# Substitutions in a nanobody against NusB

A phenylalanine at the end of a helix offered an aromatic face to a nanobody modelled against the transcription antitermination protein NusB. No binding was measured: structures and outcomes alike were computed predictions.

Target sequence: MTQHEMRTIALQALYLANQSKTTDAEQVYERAKNALNLKSFPDYSKTLLEGILANKENLDSKLTSHLKKGWRLERLASIDRAILELGLYEMQNSKIIEPVAALNEALNLCDEFSSPKSKAFVNGVLANFVDRK

Starting nanobody: QVQLVESGGGLVQAGGSLRLSCAASGSNLGLYNVGWYRQAPGKQRDFLAVIRGIIKIEYADSVKGRFTISRDNAKNTAYLQMNSLKVEDTAVYYCAARKPGSPSETYWGQGTQVTVSS

Structure prediction before any mutation:
Amino acid sequence: MTQHEMRTIALQALYLANQSKTTDAEQVYERAKNALNLKSFPDYSKTLLEGILANKENLDSKLTSHLKKGWRLERLASIDRAILELGLYEMQNSKIIEPVAALNEALNLCDEFSSPKSKAFVNGVLANFVDRK
Amino acid sequence: QVQLVESGGGLVQAGGSLRLSCAASGSNLGLYNVGWYRQAPGKQRDFLAVIRGIIKIEYADSVKGRFTISRDNAKNTAYLQMNSLKVEDTAVYYCAARKPGSPSETYWGQGTQVTVSS
């Protein structure tokens, strides 16, 4: 199973979490396992999901600060919010890929699960967090 | 690797309905983007519908409102409900499964014939 496949599992779990407004990792695991018909989560999917849920308020605060005035994360499509949260988390916390690569992976998730308009929007928001080399 | 078997095709009069099934084995269909396609003789294979994970469903404009894609992950099966069938819907119908981000690894069924008569 590739890292991209494991990202898509974490993304779908986070999407479900955003719809139900829960950050309880065990509830999210059980829902995602049932929805995807999985016996268990891959290790990297677990790492992403746990990290994002534990840091969700901070991630959401940072993302909100780069939205246009009057915009809120809750008004975004649930999938676009999840992609932003996952992408920012990897950009700031991954030991495996660099921030630019994490941004590109978030754009790949947009290609697969969202729209061209959303891709441009996600790129515009996440580009603000590319701050190191 | 996943193996796919379509069923539910046949002869139907225009205006009628059919429900196609795509039974999967060898792998968990819930990890795949699952789609339906069709091919009439001498034509290219046409996209009809796709379910992308648990997030997004898309339809070709030509079938929007008449066809409905669904899946039952517990039964490892996807479905295509086809209503208001037209003679131009006559084709071999295929289901396909592809892992997210792996366009070169698309798994196809053998196909099921749908024939719509006037």

Residues are numbered sequentially along each chain, without an antibody numbering scheme. That phenylalanine, target Phe113, met the nanobody's CDR2 loop, as did target Gln12 and Tyr15. CDR1 reached target Asn37 and Leu38, while CDR3 met target Glu5, Thr8 and Glu112. Each variant was built on and compared with the reference, the best design so far.

## p.Pro100Trp

When p.Pro100Trp was applied in CDR3, contact with the target was predicted to strengthen. Proline had rested against target Thr8 and Glu112. Tryptophan kept Thr8 and reached target Gln12, Leu36 and Phe113, probably burying enough surface to offset binder Leu31 leaving target Ile9. This variant became the reference.

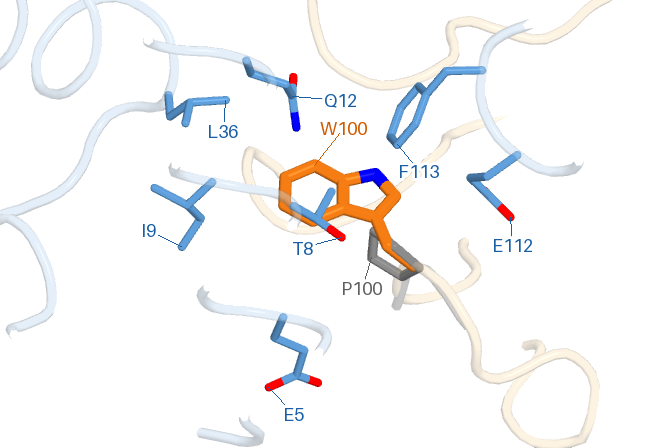
The p.Pro100Trp substitution near target Thr8, Gln12, Leu36 and Phe113, with the old side chain gray, the new one orange and target residues blue. Only one of the repeated predictions is pictured each time, with dashes for its possible hydrogen bonds; the discussion ignores those that don't recur across predictions.

## p.Asn28Phe and p.Asn33His

Together, p.Asn28Phe and p.Asn33His in CDR1 seemed highly unfavorable to predicted binding. Binder Asn28 had hydrogen-bonded to the backbone of target Leu36 and Asn37, whereas phenylalanine, lacking a polar group, only grazed Asn37. Histidine made fuller contact with target Glu112 and Phe113, but binder Arg52 traded its Phe113 contact for a bond to the Glu112 backbone, and binder Lys56 lost its bond to target Ser114. Neither substitution could be blamed alone.

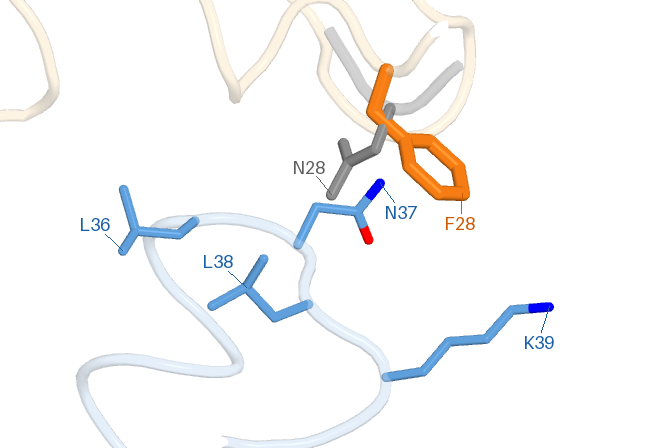
The p.Asn28Phe substitution beside target Leu36, Asn37 and Leu38.

## p.Lys99Arg

Our calculations indicated that p.Lys99Arg in CDR3 was roughly neutral toward complex formation. Arginine lost lysine's packing against target Glu5 but preserved the salt bridge, suggesting that either positive side chain could serve. The reference kept lysine.

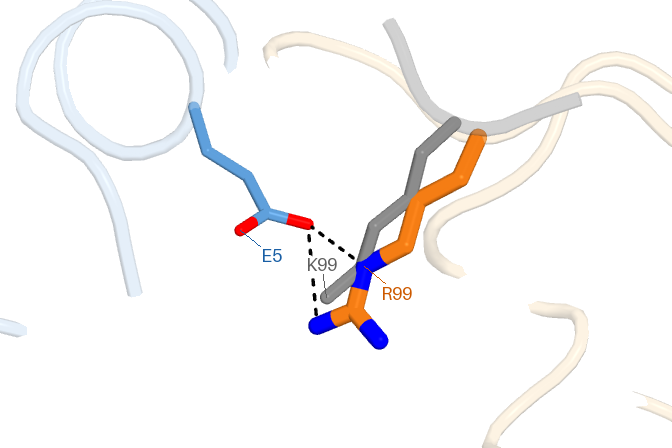
The p.Lys99Arg substitution beside target Glu5.

## p.Lys99Leu

The p.Lys99Leu substitution yielded a binder expected to grip the target far less firmly than the reference. Leucine could not replace lysine's charge pairing with target Glu5. That was a plausible cause, although the complex could not be modelled reliably.

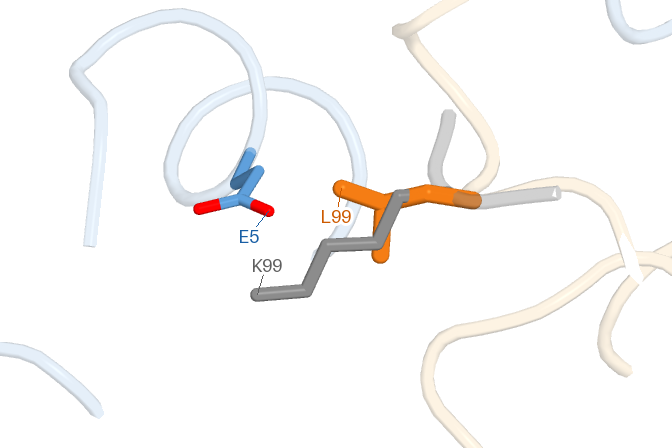
The p.Lys99Leu substitution with target Glu5.

## p.Gly53Tyr

The binder carrying p.Gly53Tyr in CDR2 fell far short of the reference in predicted binding. Glycine had lightly brushed target Gln12 and Phe113, and the variant had no dependable placement. There may have been no room for a ring, or the loop may have needed glycine's backbone freedom.

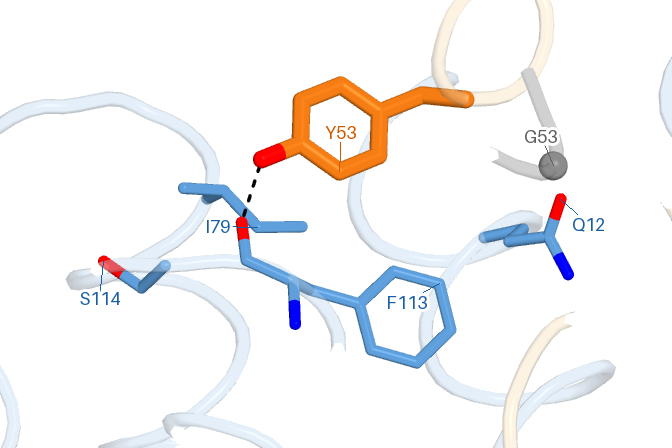
The p.Gly53Tyr substitution with target Gln12, Ile79 and Phe113.

## p.Ile55Arg

Relative to the reference, p.Ile55Arg in CDR2 greatly weakened the modelled association. Isoleucine had nestled among target Gln12, Tyr15, Ile79 and Phe113. Arginine's contacts remained uncertain, but a long, charged side chain probably suited this largely nonpolar pocket poorly.

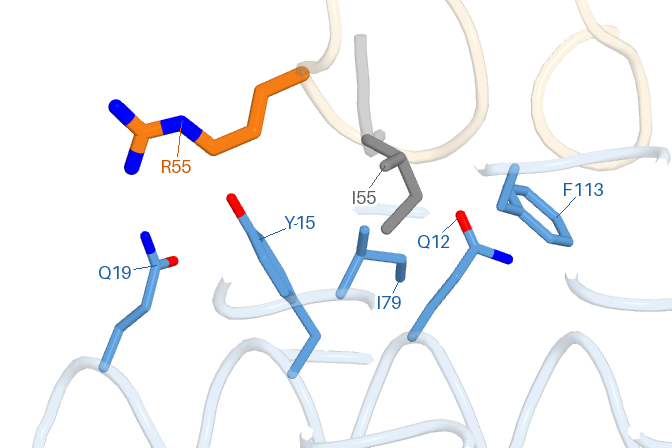
The p.Ile55Arg substitution with target Gln12, Tyr15, Ile79 and Phe113.

## p.Arg52Tyr

With p.Arg52Tyr applied in CDR2, binding was expected to strengthen. Tyrosine lay against target Phe113, as arginine had, and binder Lys56 now joined it there. Pairing two aromatic rings may have covered the phenylalanine better, with less flexibility to lose on binding. The new reference carried Tyr52 and Trp100.

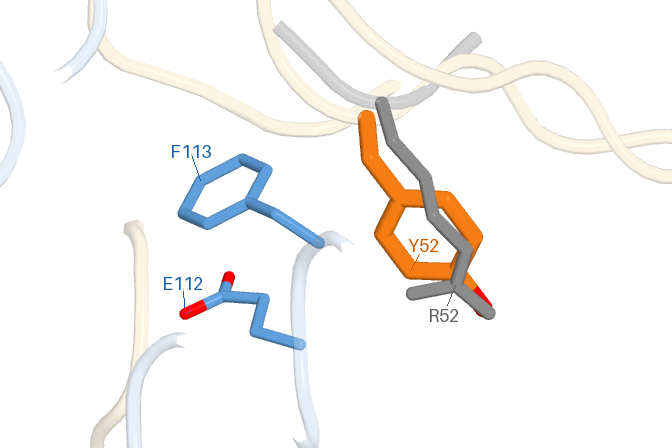
The p.Arg52Tyr substitution beside target Glu112 and Phe113.

## p.Lys99Arg alongside binder Tyr52

Placed in this reference, p.Lys99Arg again seemed inconsequential for predicted binding. This time arginine retained both the packing and the salt bridge with target Glu5, so it apparently just reproduced lysine's role. Lysine stayed.

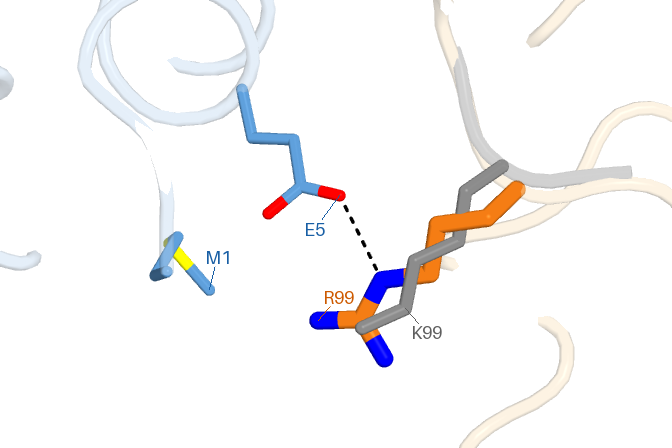
The p.Lys99Arg substitution near target Met1 and Glu5.

## p.Ile54Ser

Our calculations indicated that p.Ile54Ser in CDR2 strongly disfavored complex formation. Isoleucine had leaned on target Gln12, Leu16 and Ala35 while its backbone hydrogen-bonded to Gln12. No trustworthy arrangement emerged with serine. It could in principle make the same backbone bond, so the loss of nonpolar bulk was a likelier explanation.

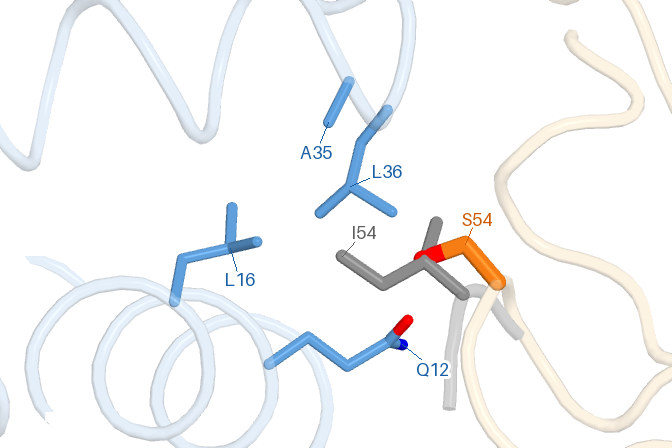
The p.Ile54Ser variant laid onto the reference's pose, with target Gln12, Leu16 and Ala35.

## p.Gly53His

Introducing p.Gly53His yielded a binder predicted to hold the target much less firmly. Where glycine had skimmed target Gln12 and Phe113, histidine could not be placed with confidence. Its smaller ring fared like tyrosine's, consistent with either crowding or a strained loop.

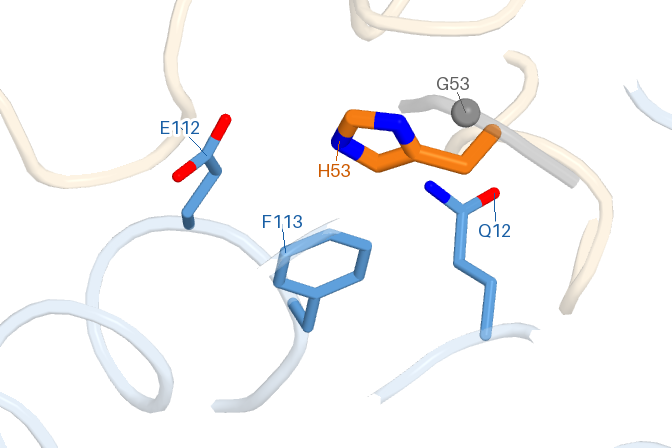
The p.Gly53His substitution with target Gln12, Glu112 and Phe113.

## p.Tyr52Gln and p.Ile55Val

The binder carrying p.Tyr52Gln and p.Ile55Val greatly underperformed the reference in computed binding. Both original residues had touched target Phe113, and isoleucine had also met target Gln12, Tyr15 and Ile79. Removing a ring and a methyl group may have loosened this cluster, but the variant's geometry was uncertain and the two effects were inseparable.

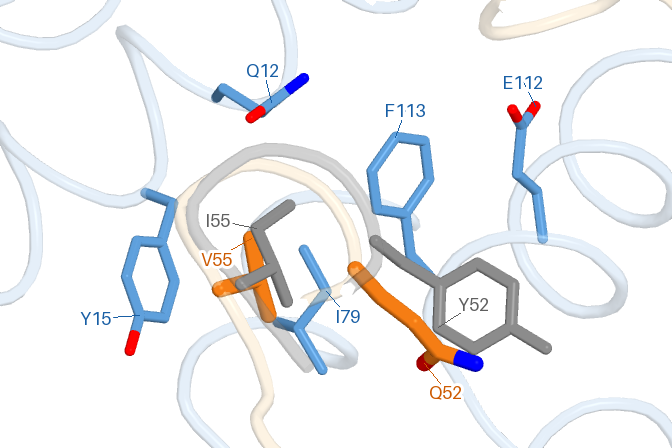
The p.Tyr52Gln and p.Ile55Val substitutions with target Tyr15, Ile79 and Phe113.

## p.Trp100Pro and p.Pro103Ser

Relative to the reference, p.Trp100Pro with p.Pro103Ser in CDR3 strengthened the predicted association. The restored proline kept target Thr8 but gave up tryptophan's contacts with target Ile9, Gln12, Leu36 and Phe113. Binder position 103 made no lasting target contact before or after. Elsewhere, binder Asn28, Leu31 and Lys56 gained packing against target Asn37, Leu38 and Ser114, respectively.

The local contacts did not explain the gain. The loop may have let the whole nanobody settle differently, though neither substitution could take the credit alone. Both were carried forward with binder Tyr52.

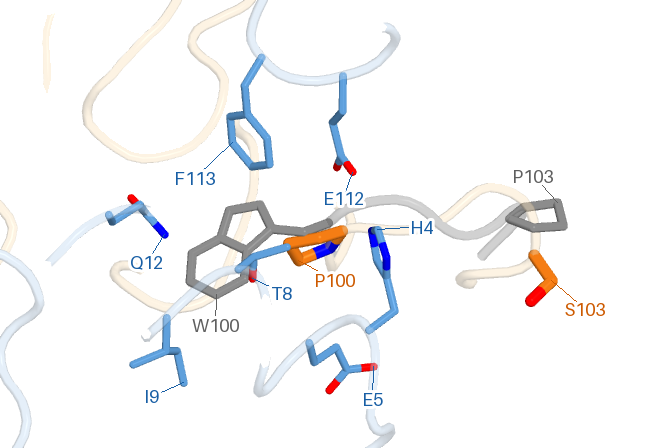
The p.Trp100Pro and p.Pro103Ser substitutions with target Thr8, Ile9, Gln12 and Phe113.

## p.Pro100Ile

When p.Pro100Ile was applied, binding was predicted to persist essentially unchanged. Isoleucine kept target Thr8 and added Phe113, but binder Tyr52 drew away from target Glu112, and binder Lys99 lost its salt bridge to target Glu5. Gains and losses may have cancelled, and proline remained in the reference.

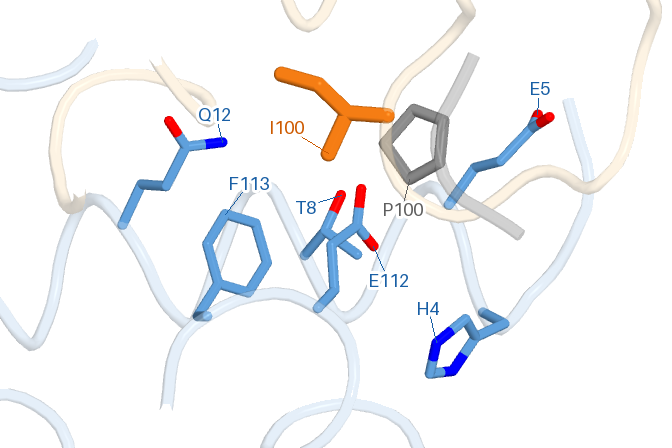
The p.Pro100Ile substitution near target Glu5, Thr8, Glu112 and Phe113.

## p.Leu31His

In CDR1, p.Leu31His seemed very unfavorable to modelled binding. Leucine had sat against target Ile9 and Leu38, whereas histidine only brushed these and target Met1. Binder Asn28 also lost its packing against target Asn37. A flat, polar ring was probably a poor match for this aliphatic patch.

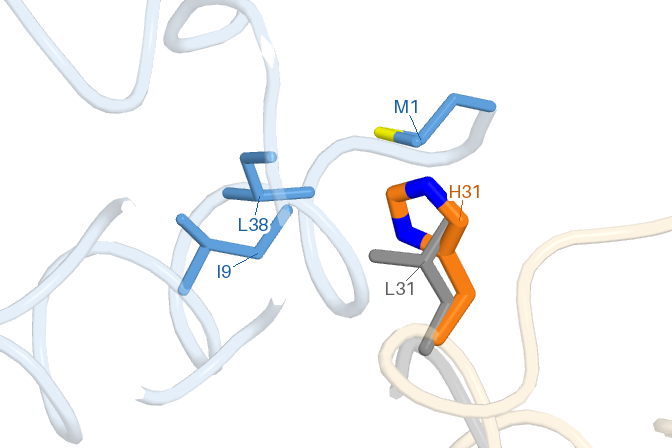
The p.Leu31His substitution near target Met1, Ile9 and Leu38.

## p.Lys99Tyr

The calculations indicated that p.Lys99Tyr heavily disfavored complex formation. Tyrosine still lay against target Glu5 but formed no salt bridge, and binder Tyr52 lost contact with target Glu112. Together with the leucine and arginine results, this suggested a need for positive charge, even though p.Pro100Ile had tolerated losing the direct bridge while keeping the lysine.

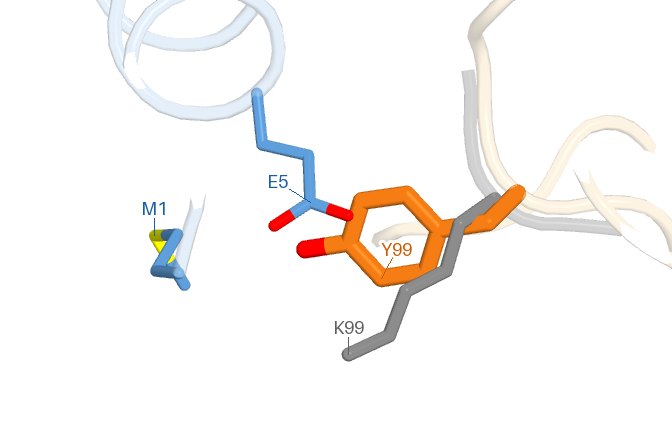
The p.Lys99Tyr substitution near target Met1 and Glu5.

## p.Ile54Val and p.Gly101Pro

Combining p.Ile54Val in CDR2 with p.Gly101Pro in CDR3 yielded a binder with a far weaker predicted grip. Valine preserved isoleucine's contacts with target Gln12 and Leu16, and binder Ile55 gained a backbone bond to target Tyr15. Proline, which has no amide hydrogen, lost glycine's backbone bond to target Glu112 and touched target His4 instead. Binder Asn33, Tyr52 and Lys56 also lost contacts with Glu112. This pattern cast suspicion on proline, although no variant isolated it.

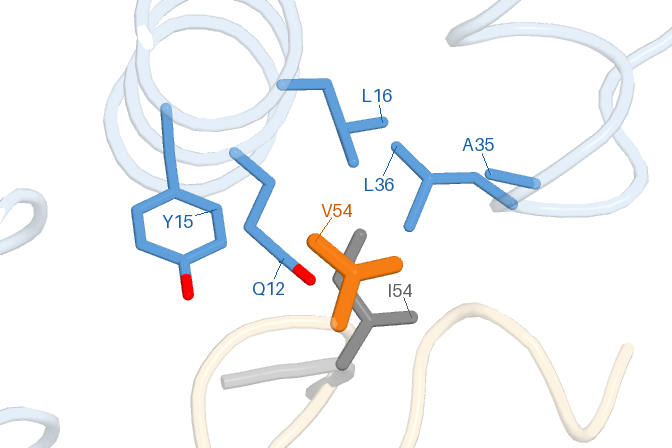
The p.Ile54Val substitution near target Gln12, Tyr15 and Leu16.

## p.Ile55Val and p.Gly101Tyr

The binder bearing p.Ile55Val and p.Gly101Tyr trailed far behind the reference in predicted binding. No reliable complex emerged. Valine may have underfilled the pocket lined by target Tyr15, Ile79 and Phe113, or tyrosine may have disrupted the backbone bond that glycine had made to target Glu112. Their separate costs remained unknown.

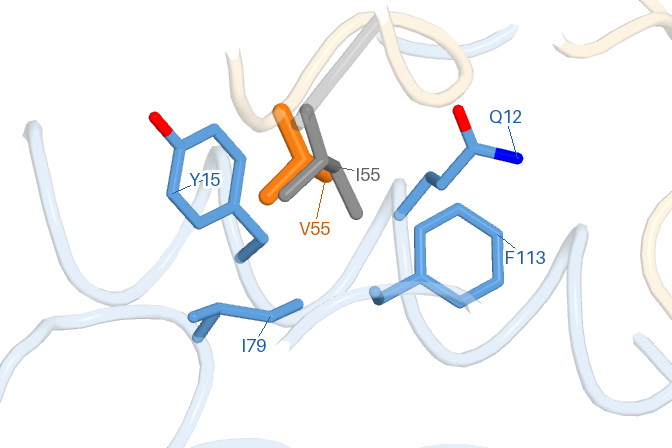
The p.Ile55Val substitution with target Gln12, Tyr15, Ile79 and Phe113.

## p.Gly53Arg

Relative to the reference, p.Gly53Arg sharply weakened the computed association. Glycine's light contact with target Gln12 and Phe113 again gave way to an unresolved arrangement. A flexible side chain thus fared as poorly as the rings, suggesting that a residue with little contact could still matter through its size or backbone shape.

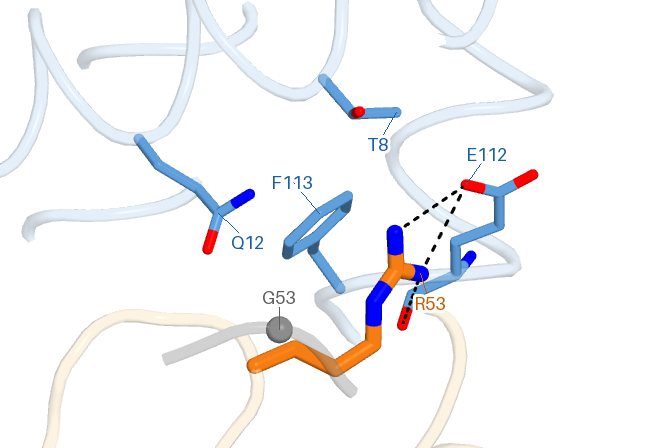
The p.Gly53Arg substitution with target Thr8, Gln12, Glu112 and Phe113.

## The final design: p.Arg52Tyr and p.Pro103Ser

The best design overall differed from the start only by p.Arg52Tyr and p.Pro103Ser, since position 100 had returned to proline. Its interface was modelled with confidence, and its predicted binding was far better than that of the starting nanobody.

Final nanobody: QVQLVESGGGLVQAGGSLRLSCAASGSNLGLYNVGWYRQAPGKQRDFLAVIYGIIKIEYADSVKGRFTISRDNAKNTAYLQMNSLKVEDTAVYYCAARKPGSSSETYWGQGTQVTVSS

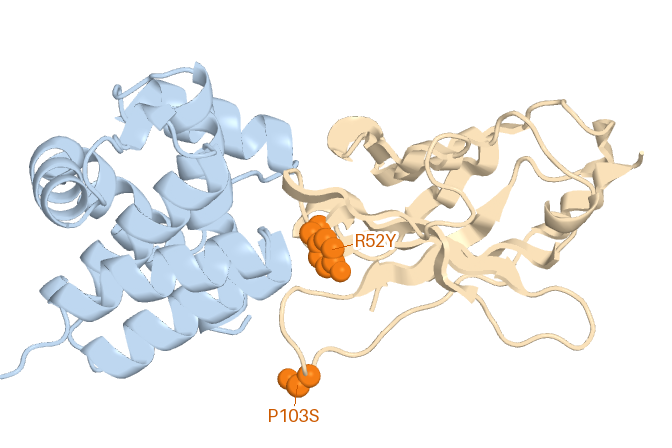
The final complex, with NusB pale blue, the nanobody pale orange, and the side chains from p.Arg52Tyr and p.Pro103Ser as orange spheres.

## What the predictions favored against NusB

The predictions favored a snug, largely nonpolar CDR2: aromatic Tyr52 against target Phe113, Ile54 against target Gln12 and Leu16, and Ile55 among target Tyr15, Ile79 and Phe113. Around this core, they favored aliphatic binder Leu31 against target Ile9 and Leu38, and lysine or arginine at binder position 99 facing target Glu5.

The best design also retained hydrogen bonds from binder Asn28 and framework Asn73 to the target's Ala35 to Asn37 stretch, and from binder Asn33, Lys56 and Gly101 to target Glu112. Their individual worth was not isolated. Binder position 100 accepted several nonpolar side chains beside target Thr8, while Ser103 was favored as part of a pair with Pro100.

On the binder, the predictions argued against bulky replacements for Gly53, a polar residue at 31 or 54, a positive charge at 55 and an uncharged residue at 99. Paired substitutions also suggested caution in shortening Ile55 or replacing Asn28, Asn33 or Gly101.